Substitutions in a minibinder against a MurNAc-LAA domain protein

The target was a MurNAc-LAA domain-containing protein from Bacillales, and the sequence used may represent just one of its domains.

Target sequence: MTKRYVGSSGHGLKIRGAKHFIDEVDEARKVTNEVHRILTTQYEGAGIVFHDNTSTTQNQNLQTIVNYHNKQQRDLDWSIHFNAASVIDGPRGVEVLYYDAKDLATKVSAAIAKASGLKDRGAKQRAELYFLRNTNKPAILLEICFVDSKADVELYHKNFNAICSAIATSLAAYLGYTKNHTEQTMKPKEEPQVTNTLTSTAKQDLKDLLKETKKRGILKIDHSDRVDCMSGSDALGLLISVVKRTL

Starting minibinder, 69 residues: MEKNKKILTYEELIEIFKENKLIKNIHFDGKINEFLMKKDGKLYLIIVQYHVPYSTDPEGSKFELIQLT

Here is the predicted structure of the unmutated complex.
């Protein structure tokens, strides 16, 4: 039976959280949505996410989020937050909070730190926090980084995709999801990716070039077999690599 | 020291919440988190004051247990 998750962003649209270099609510929603997208498109994941758009007090927000989670059939709850302290240039780091899911929290915190260069503040037990205390399934609360640390925010922006992938990979492992090989191999980024529009002559010239770059050790792999089915962006990227390495 | 007030360590706070699942949130505004606890026939107020709003870092935070009855 496929295990399910419920994820949510901290605070709400009408009742905000921490803010300085970044806005916790805005960024938590981006992370929540991207983790969910990865789990349901790159893995065989099953779950839903929630963003509170209606509460106007912090107490209403806490209750609204937990009530949403508790009504769903699920095996794991997770919540995305960002931390705060004082304005600083230097790093502060990532932590993951738990009630009883210490092993998962430890792994997720370490995975985010490894993916981003954020300091790993580790897993911390926080039995008083409303989300962790009042959800009735295993739960973690992620504090991705500090909104008021310049170094943290720079690492977060630079490594956004890697952070979201690290979270998704860790949650997938916990829930027993396998990668979706069909989705992984067929999903283009932002271009229509059927084939390239190179002429037959240009394709042959590129094949010959790629064979020669392998022979000379400029590239470690002979990519000539892919020329007919690679994207134009892939072809350009290979050409850029060849030029760079011959200068 | 107030007669019915105890300053808690972080570890004491966590143990209280682990031991009593019926503790009820009564107020949270980002910086002050207040709870009501019934234990051994007595009523207590637990006050968590985070050192800055929305921080989850226990360093610099204050934790109080106040007996009401």
């Amino acid at each position: 039976m496929t295990k399910r998750y419920v994820g949510s962003s901290g605070h709400g649209l009408k009742i905000r959280g921490a803010k300085h270099f970044i806005d916790e609510v805005d960024e938590a929603r981006k992370v929540t949505n991207e983790v969910h997208r990865i789990l349901t498109t790159q893995y065989e994941g099953a779950g839903i996410v929630f963003h509170d758009n209606t509460s106007t007090t912090q107490n209403q927000n806490l209750q609204t989020i937990v009530n949403y989670h508790n009504k769903q059939q699920r095996d794991l709850d997770w919540s995305i937050h960002f931390n705060a302290a004082s304005v600083i240039d230097g790093p502060r780091g990532v932590e993951v909070l738990y009630y009883d899911a210490k092993d998962l929290a430890t792994k997720v915190s370490a995975a985010i730190a490894k993916a981003s260069g954020l300091k790993d503040r580790g897993a911390k037990q926080r039995a008083e926090l409303y989300f962790l205390r009042n959800t009735n399934k295993p739960a973690i609360l992620l504090e991705i980084c500090f909104v008021d640390s310049k170094a943290d925010v720079e690492l977060y922006h630079k490594n956004f995709n890697a952070i979201c992938s690290a979270i998704a990979t860790s949650l997938a492992a916990y829930l027993g999801y396998t990668k979706n090989h069909t989705e992984q191999t067929m999903k283009p980024k932002e271009e229509p990716q059927v084939t390239n529009t190179l002429t037959s002559t240009a394709k042959q010239d590129l094949k010959d070039l790629l064979k020669e770059t392998k022979k000379r050790g400029i590239l470690k792999i002979d990519h000539s077999d892919r020329v007919d089915c690679m994207s134009g962006s892939d072809a350009l990227g290979l050409l850029i690599s060849v030029v760079k390495r011959t200068l | 020291m107030e007669k019915n007030k105890k300053i808690l360590t972080y570890e004491e706070l966590i143990e209280i919440f682990k031991e009593n699942k019926l503790i009820k949130n009564i107020h949270f505004d980002g910086k002050i988190n207040e709870f009501l606890m019934k234990k051994d026939g007595k009523l207590y107020l637990i006050i968590v004051q985070y050192h800055v709003p929305y921080s989850t870092d226990p360093e610099g935070s204050k934790f109080e247990l106040i007996q009401l009855t």

The site consisted mostly of loops. The binder's first helix lay along target Q125 to R133, its second strand met helical target residues Q58, N59, L62 and Y130, and its 52–57 loop reached among target H11, N83, E95 and E143. Structures and outcomes alike were computed, so every change in binding described here is a prediction rather than a measurement. Each step modified the best design so far, called the parent sequence.

The first step, F17→Y in the binder's first helix, was disfavored by the calculation. The phenylalanine had rested against target A127, E128 and R133, with its backbone hydrogen-bonded to R133. The variant could not be placed reliably, so poor accommodation of the added hydroxyl was only an inference.

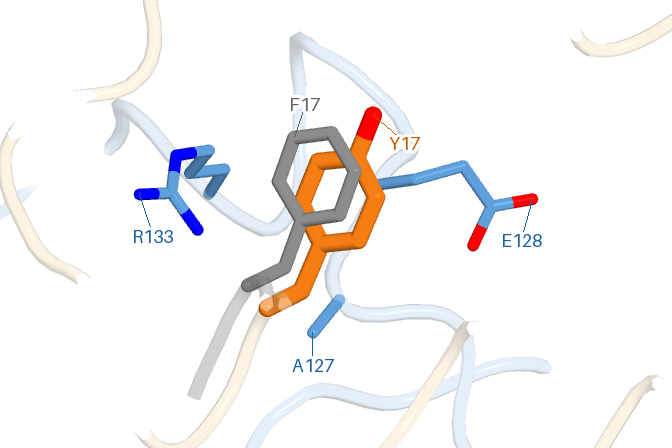
F17→Y beside target A127, E128 and R133, with the old side chain gray, the new one orange and target residues blue. Dashes in these pictures mark polar contacts in a single prediction; the text follows the consensus of the predictions, so the two can differ.

With F17→K, predicted binding was greatly reduced, and again the pose was uncertain. Lysine might have been expected to pair with target E128, but the patch apparently preferred a flat, nonpolar ring to a flexible cation.

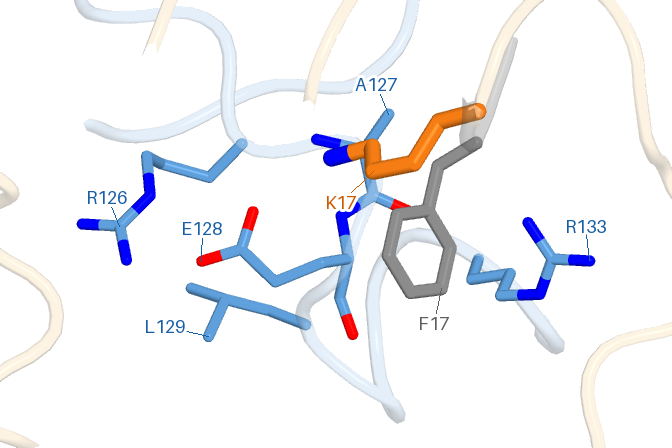
F17→K laid onto the parent's pose, with target R126 to L129 and R133.

The combination H27→S, Y54→Q and D57→E was inferior by the score. Binder position 27, on the second strand, only grazed target N59 before and after. In the loop, Y54 had lain against target H11, G17 and A18 and hydrogen-bonded to Q58; glutamine kept A18 and hydrogen-bonded to H11. Binder E57 retained the salt bridge to target R121 and added one to K124, but approached the negatively charged E95. Repulsion or the missing ring may have outweighed the gains.

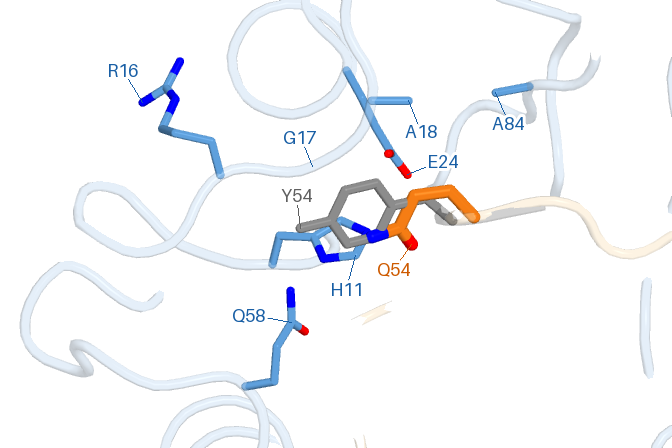
Y54→Q among target H11, G17, A18 and Q58.

N25→F, on the second strand, was strongly favored by the calculation and entered the parent sequence. Asparagine had packed against target Y130 alone, whereas phenylalanine also reached N59 and L62. Covering the leucine and tyrosine with a nonpolar ring probably explained the gain, which came despite a lost hydrogen bond between the binder's I23 backbone and target R133.

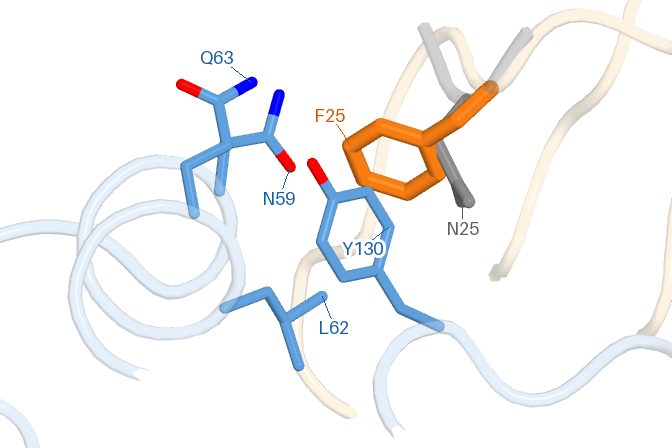
N25→F with target N59, L62, Q63 and Y130.

For D29→L, F35→R and D57→T, the predicted effect was strongly negative. In the parent, loop residue D29 had scarcely reached target Q58, F35 on the third strand had leaned on target E128, and D57 had paired with target R121. Threonine could not supply that charge, but without a dependable model of the complex the cause remained open.

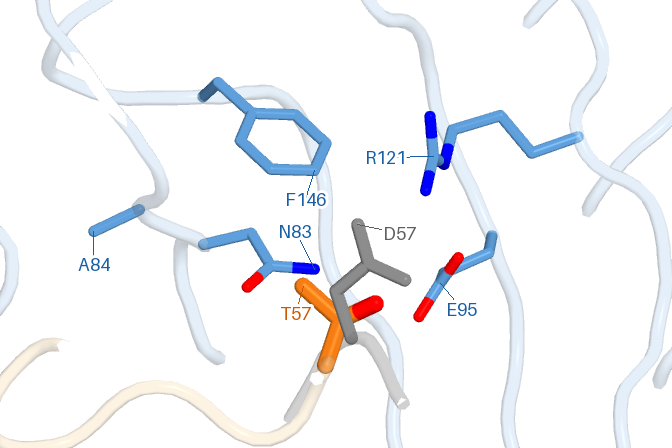
D57→T near target N83, E95 and R121.

H27→S, Y54→L and S55→M together were far inferior by the score. The substitutions altered a marginal contact with target N59, removed the ring beside target H11, and replaced a serine that had hydrogen-bonded to the backbone of target A84. No trustworthy pose emerged; plausibly, hydrophobic bulk could not replace the loop's shape and hydroxyl groups.

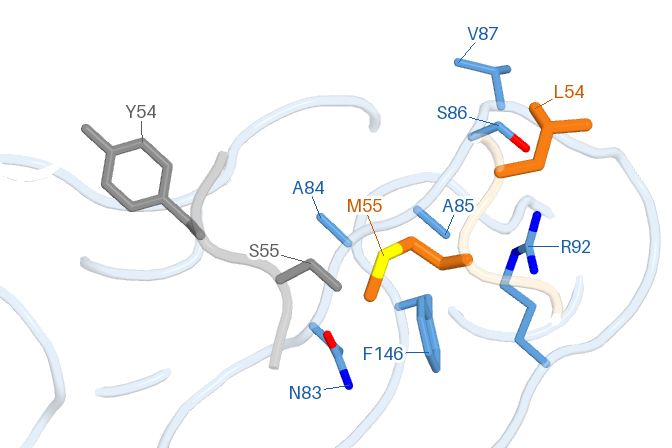
Y54→L and S55→M laid onto the parent's pose, with target N83 to V87, R92 and F146.

Next came L13→F, F17→R and N20→Y, which sharply reduced predicted binding. Binder L13 and F17 had both met target E128 from the helix, while the backbone of loop residue N20 had bonded to target R133. The variant's placement was unresolved. The result agreed with the earlier replacements of F17, though the other substitutions may have contributed.

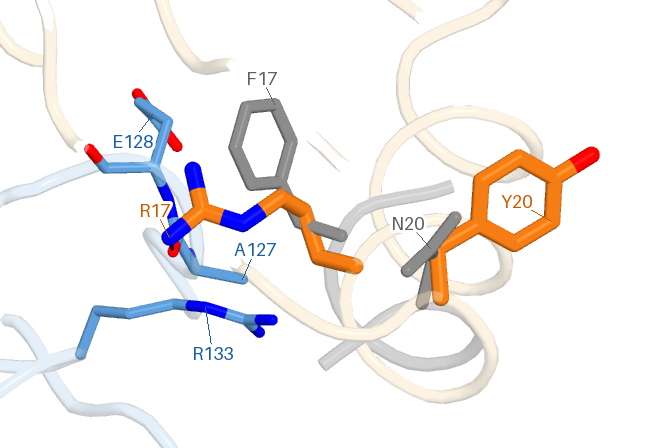
F17→R and N20→Y beside target A127, E128 and R133.

Y54→G on its own was heavily disfavored. Tyrosine had covered target H11, G17, A18 and Q58 and hydrogen-bonded to the last, whereas glycine merely brushed A18 and F82. This step isolated the tyrosine's importance, which presumably came from filling that space and perhaps from steadying the loop.

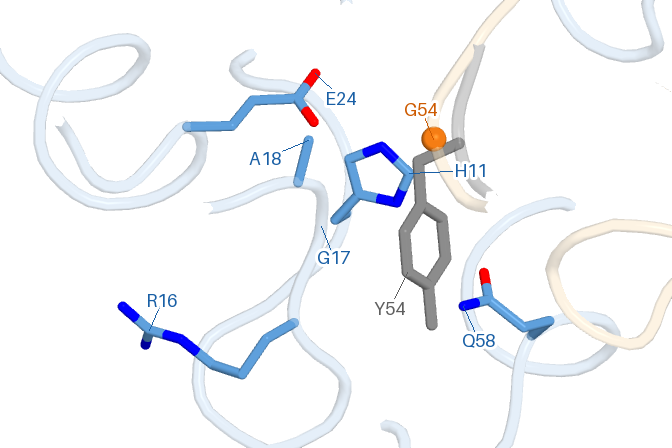
Y54→G among target H11, G17, A18 and Q58.

With I14→Q, K18→L and K38→E, predicted binding was improved, and all three joined F25 in the parent sequence. On the helix, I14 had packed against target Q125 and R126; glutamine kept R126 and hydrogen-bonded to E128 and the A127 backbone. Binder L18 extended the lysine's contact with target Q125 to Y99 and A127. Position 38, on the third strand, had no persistent contact in either form. Satisfied polar groups and broader packing offered a likely explanation, although no substitution could be credited alone.

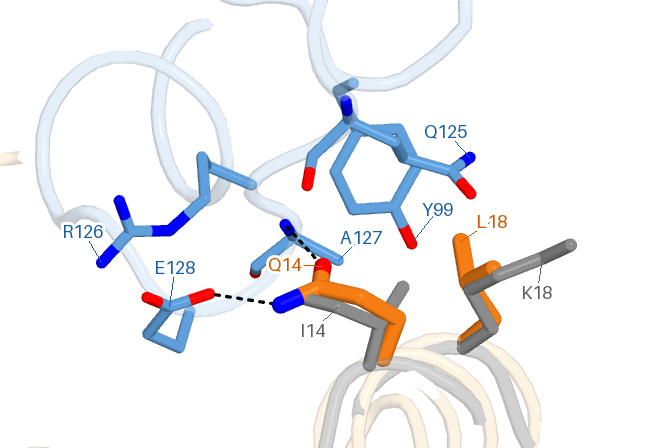
I14→Q and K18→L with target Y99 and Q125 to E128.

H27→S alone left predicted binding essentially unchanged, and the parent was kept. Both side chains only skimmed target N59, and losing the bond from the binder's I26 backbone to that residue had no evident cost. This suggested that the earlier combinations containing S27 had suffered from their loop substitutions.

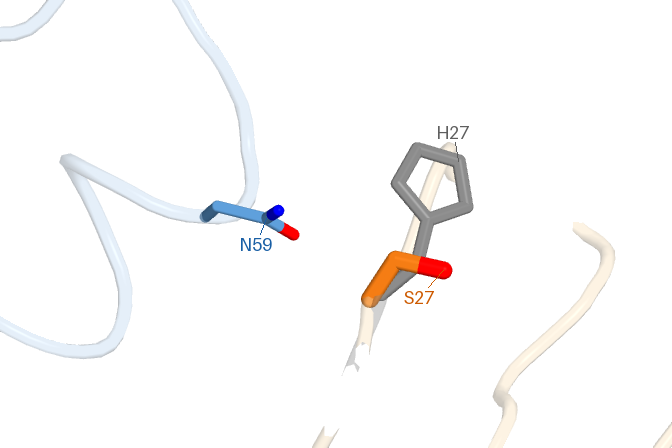
H27→S beside target N59.

The predicted effect of F28→S, Q49→E and Y54→G was negative. On the second strand, S28 kept the backbone bond to target N59 but gave up the ring's packing against Q58 and L62. Position 49, on the fourth strand, made no lasting contact. Glycine again vacated the tyrosine's space, and binder T56 lost hydrogen bonds to target N83 and E95. New contacts, from binder Y50 to target E128 and from T56 to target L129, may have made the decline milder than with Y54→G alone, but the parents also differed.

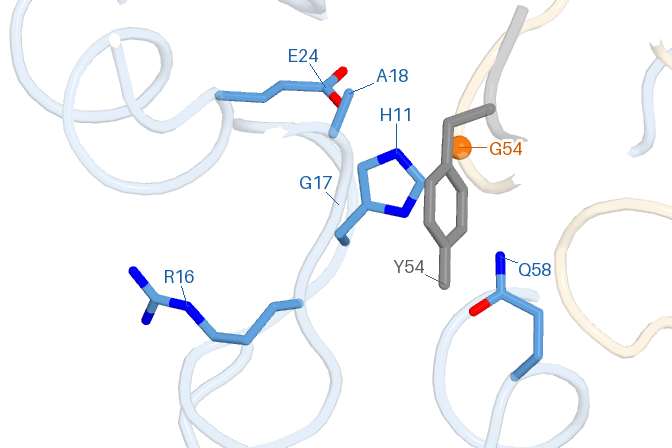
Y54→G with target H11, A18, E24 and Q58.

Q14→L, L18→K and F28→G were strongly disfavored as a group. Binder L14 touched target Q125 and A127 without the glutamine's hydrogen bonds, K18 reached only target Q125, and G28 retained just the backbone bond to target N59. Binder Y10 gained bonds to target R126 and E128, while F35 and T56 lost contacts. Losses across helix, strand and loop probably added up.

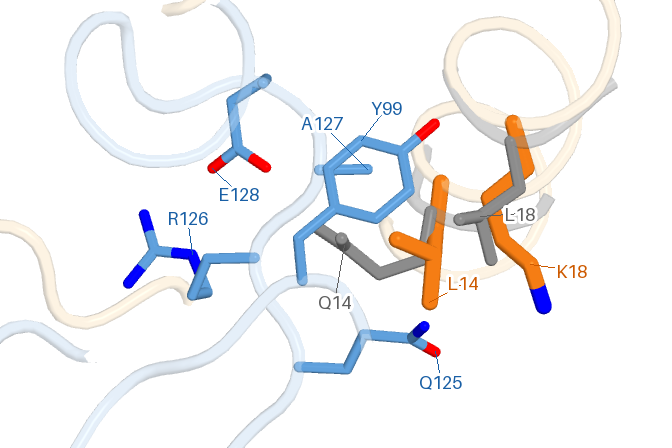
Q14→L and L18→K with target Y99 and Q125 to E128.

Taken by itself, F28→S was inferior by the score. The backbone bond to target N59 survived, but packing against Q58 and L62 disappeared, as did the bond from binder Y54 to target Q58. A new bond between binder Y50 and target R126 evidently did not make up for the ring.

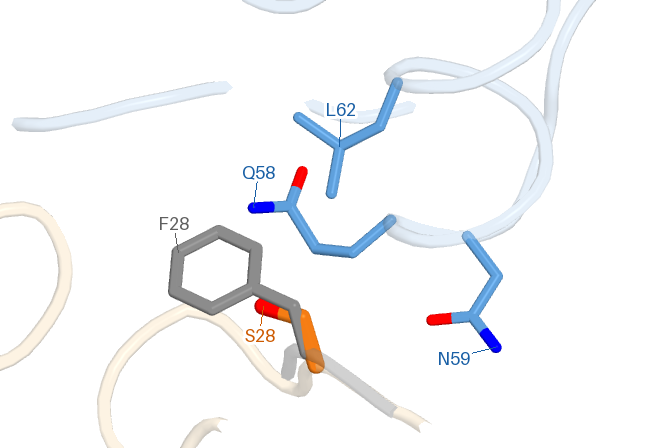
F28→S beside target Q58, N59 and L62.

E2→S, H27→S and E34→K were about neutral in the calculation and were not carried forward. Binder positions 2, near the N terminus, and 34, on the third strand, never engaged the target consistently, and S27 again stayed at the fringe of target N59.

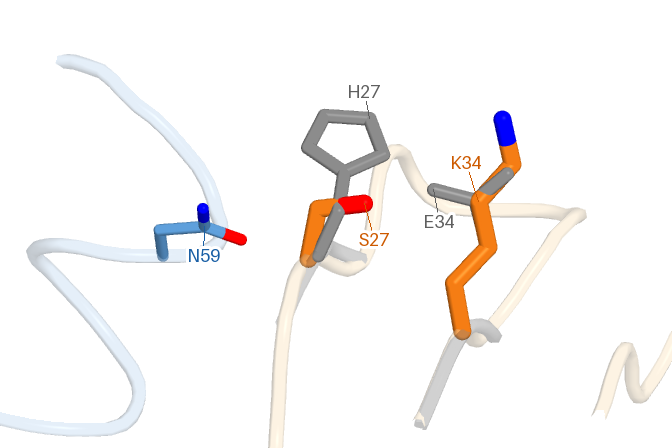
H27→S and E34→K with target N59, the old binder laid onto the new pose.

K21→H, H51→L and Y54→M, all in loops, reduced predicted binding. Binder H21 lost the lysine's hydrogen bond to target Y99 and made only glancing contact with R133. Binder L51 sat against target A85 as histidine had. Methionine kept target G17 and A18 but lost H11 and the Q58 bond, making positions 21 and 54 the likelier causes.

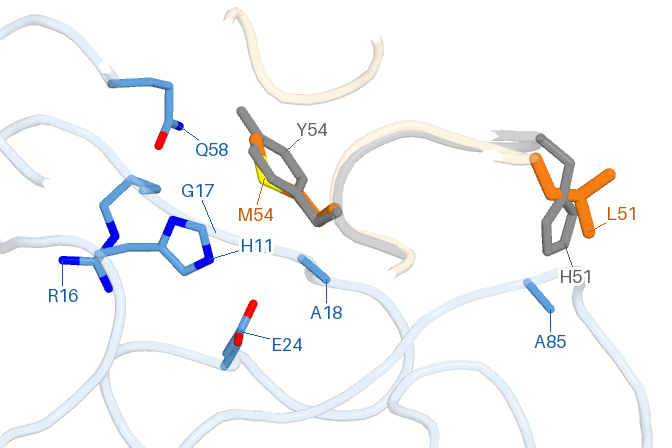
Y54→M and H51→L with target H11, G17, A18, Q58 and A85.

The best design overall carried I14→Q, K18→L, N25→F and K38→E. It was far superior to the start by the score, and its interface was predicted with confidence.

Final sequence: MEKNKKILTYEELQEIFLENKLIKFIHFDGKINEFLMEKDGKLYLIIVQYHVPYSTDPEGSKFELIQLT

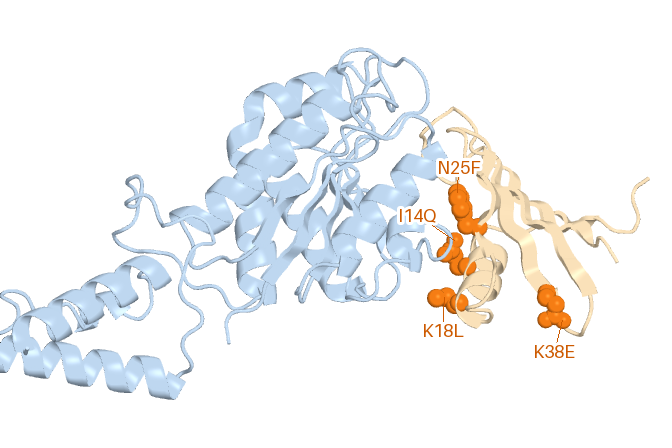
The final complex, with the target pale blue, the binder pale orange and side chains that differ from the start as orange spheres.

For this target, the predictions favored aromatic binder residues spread across the site: F17 against target A127, E128 and R133, F25 and F28 around target L62, and Y54 against target H11, G17 and A18. Single substitutions supported each. On the weaker evidence of grouped changes, they favored a hydrogen-bonding glutamine at binder position 14 and a nonpolar leucine at 18, along with keeping K21, S55 and D57 for their polar contacts. Binder T56, bonded to target N83, E95 and E143, looked central but was never varied, while positions 2, 27 and 34 tolerated the changes tried. The predictions argued against a hydroxyl or positive charge at 17, against shrinking 28 or 54, and, more tentatively, against extending an acidic side chain toward target E95.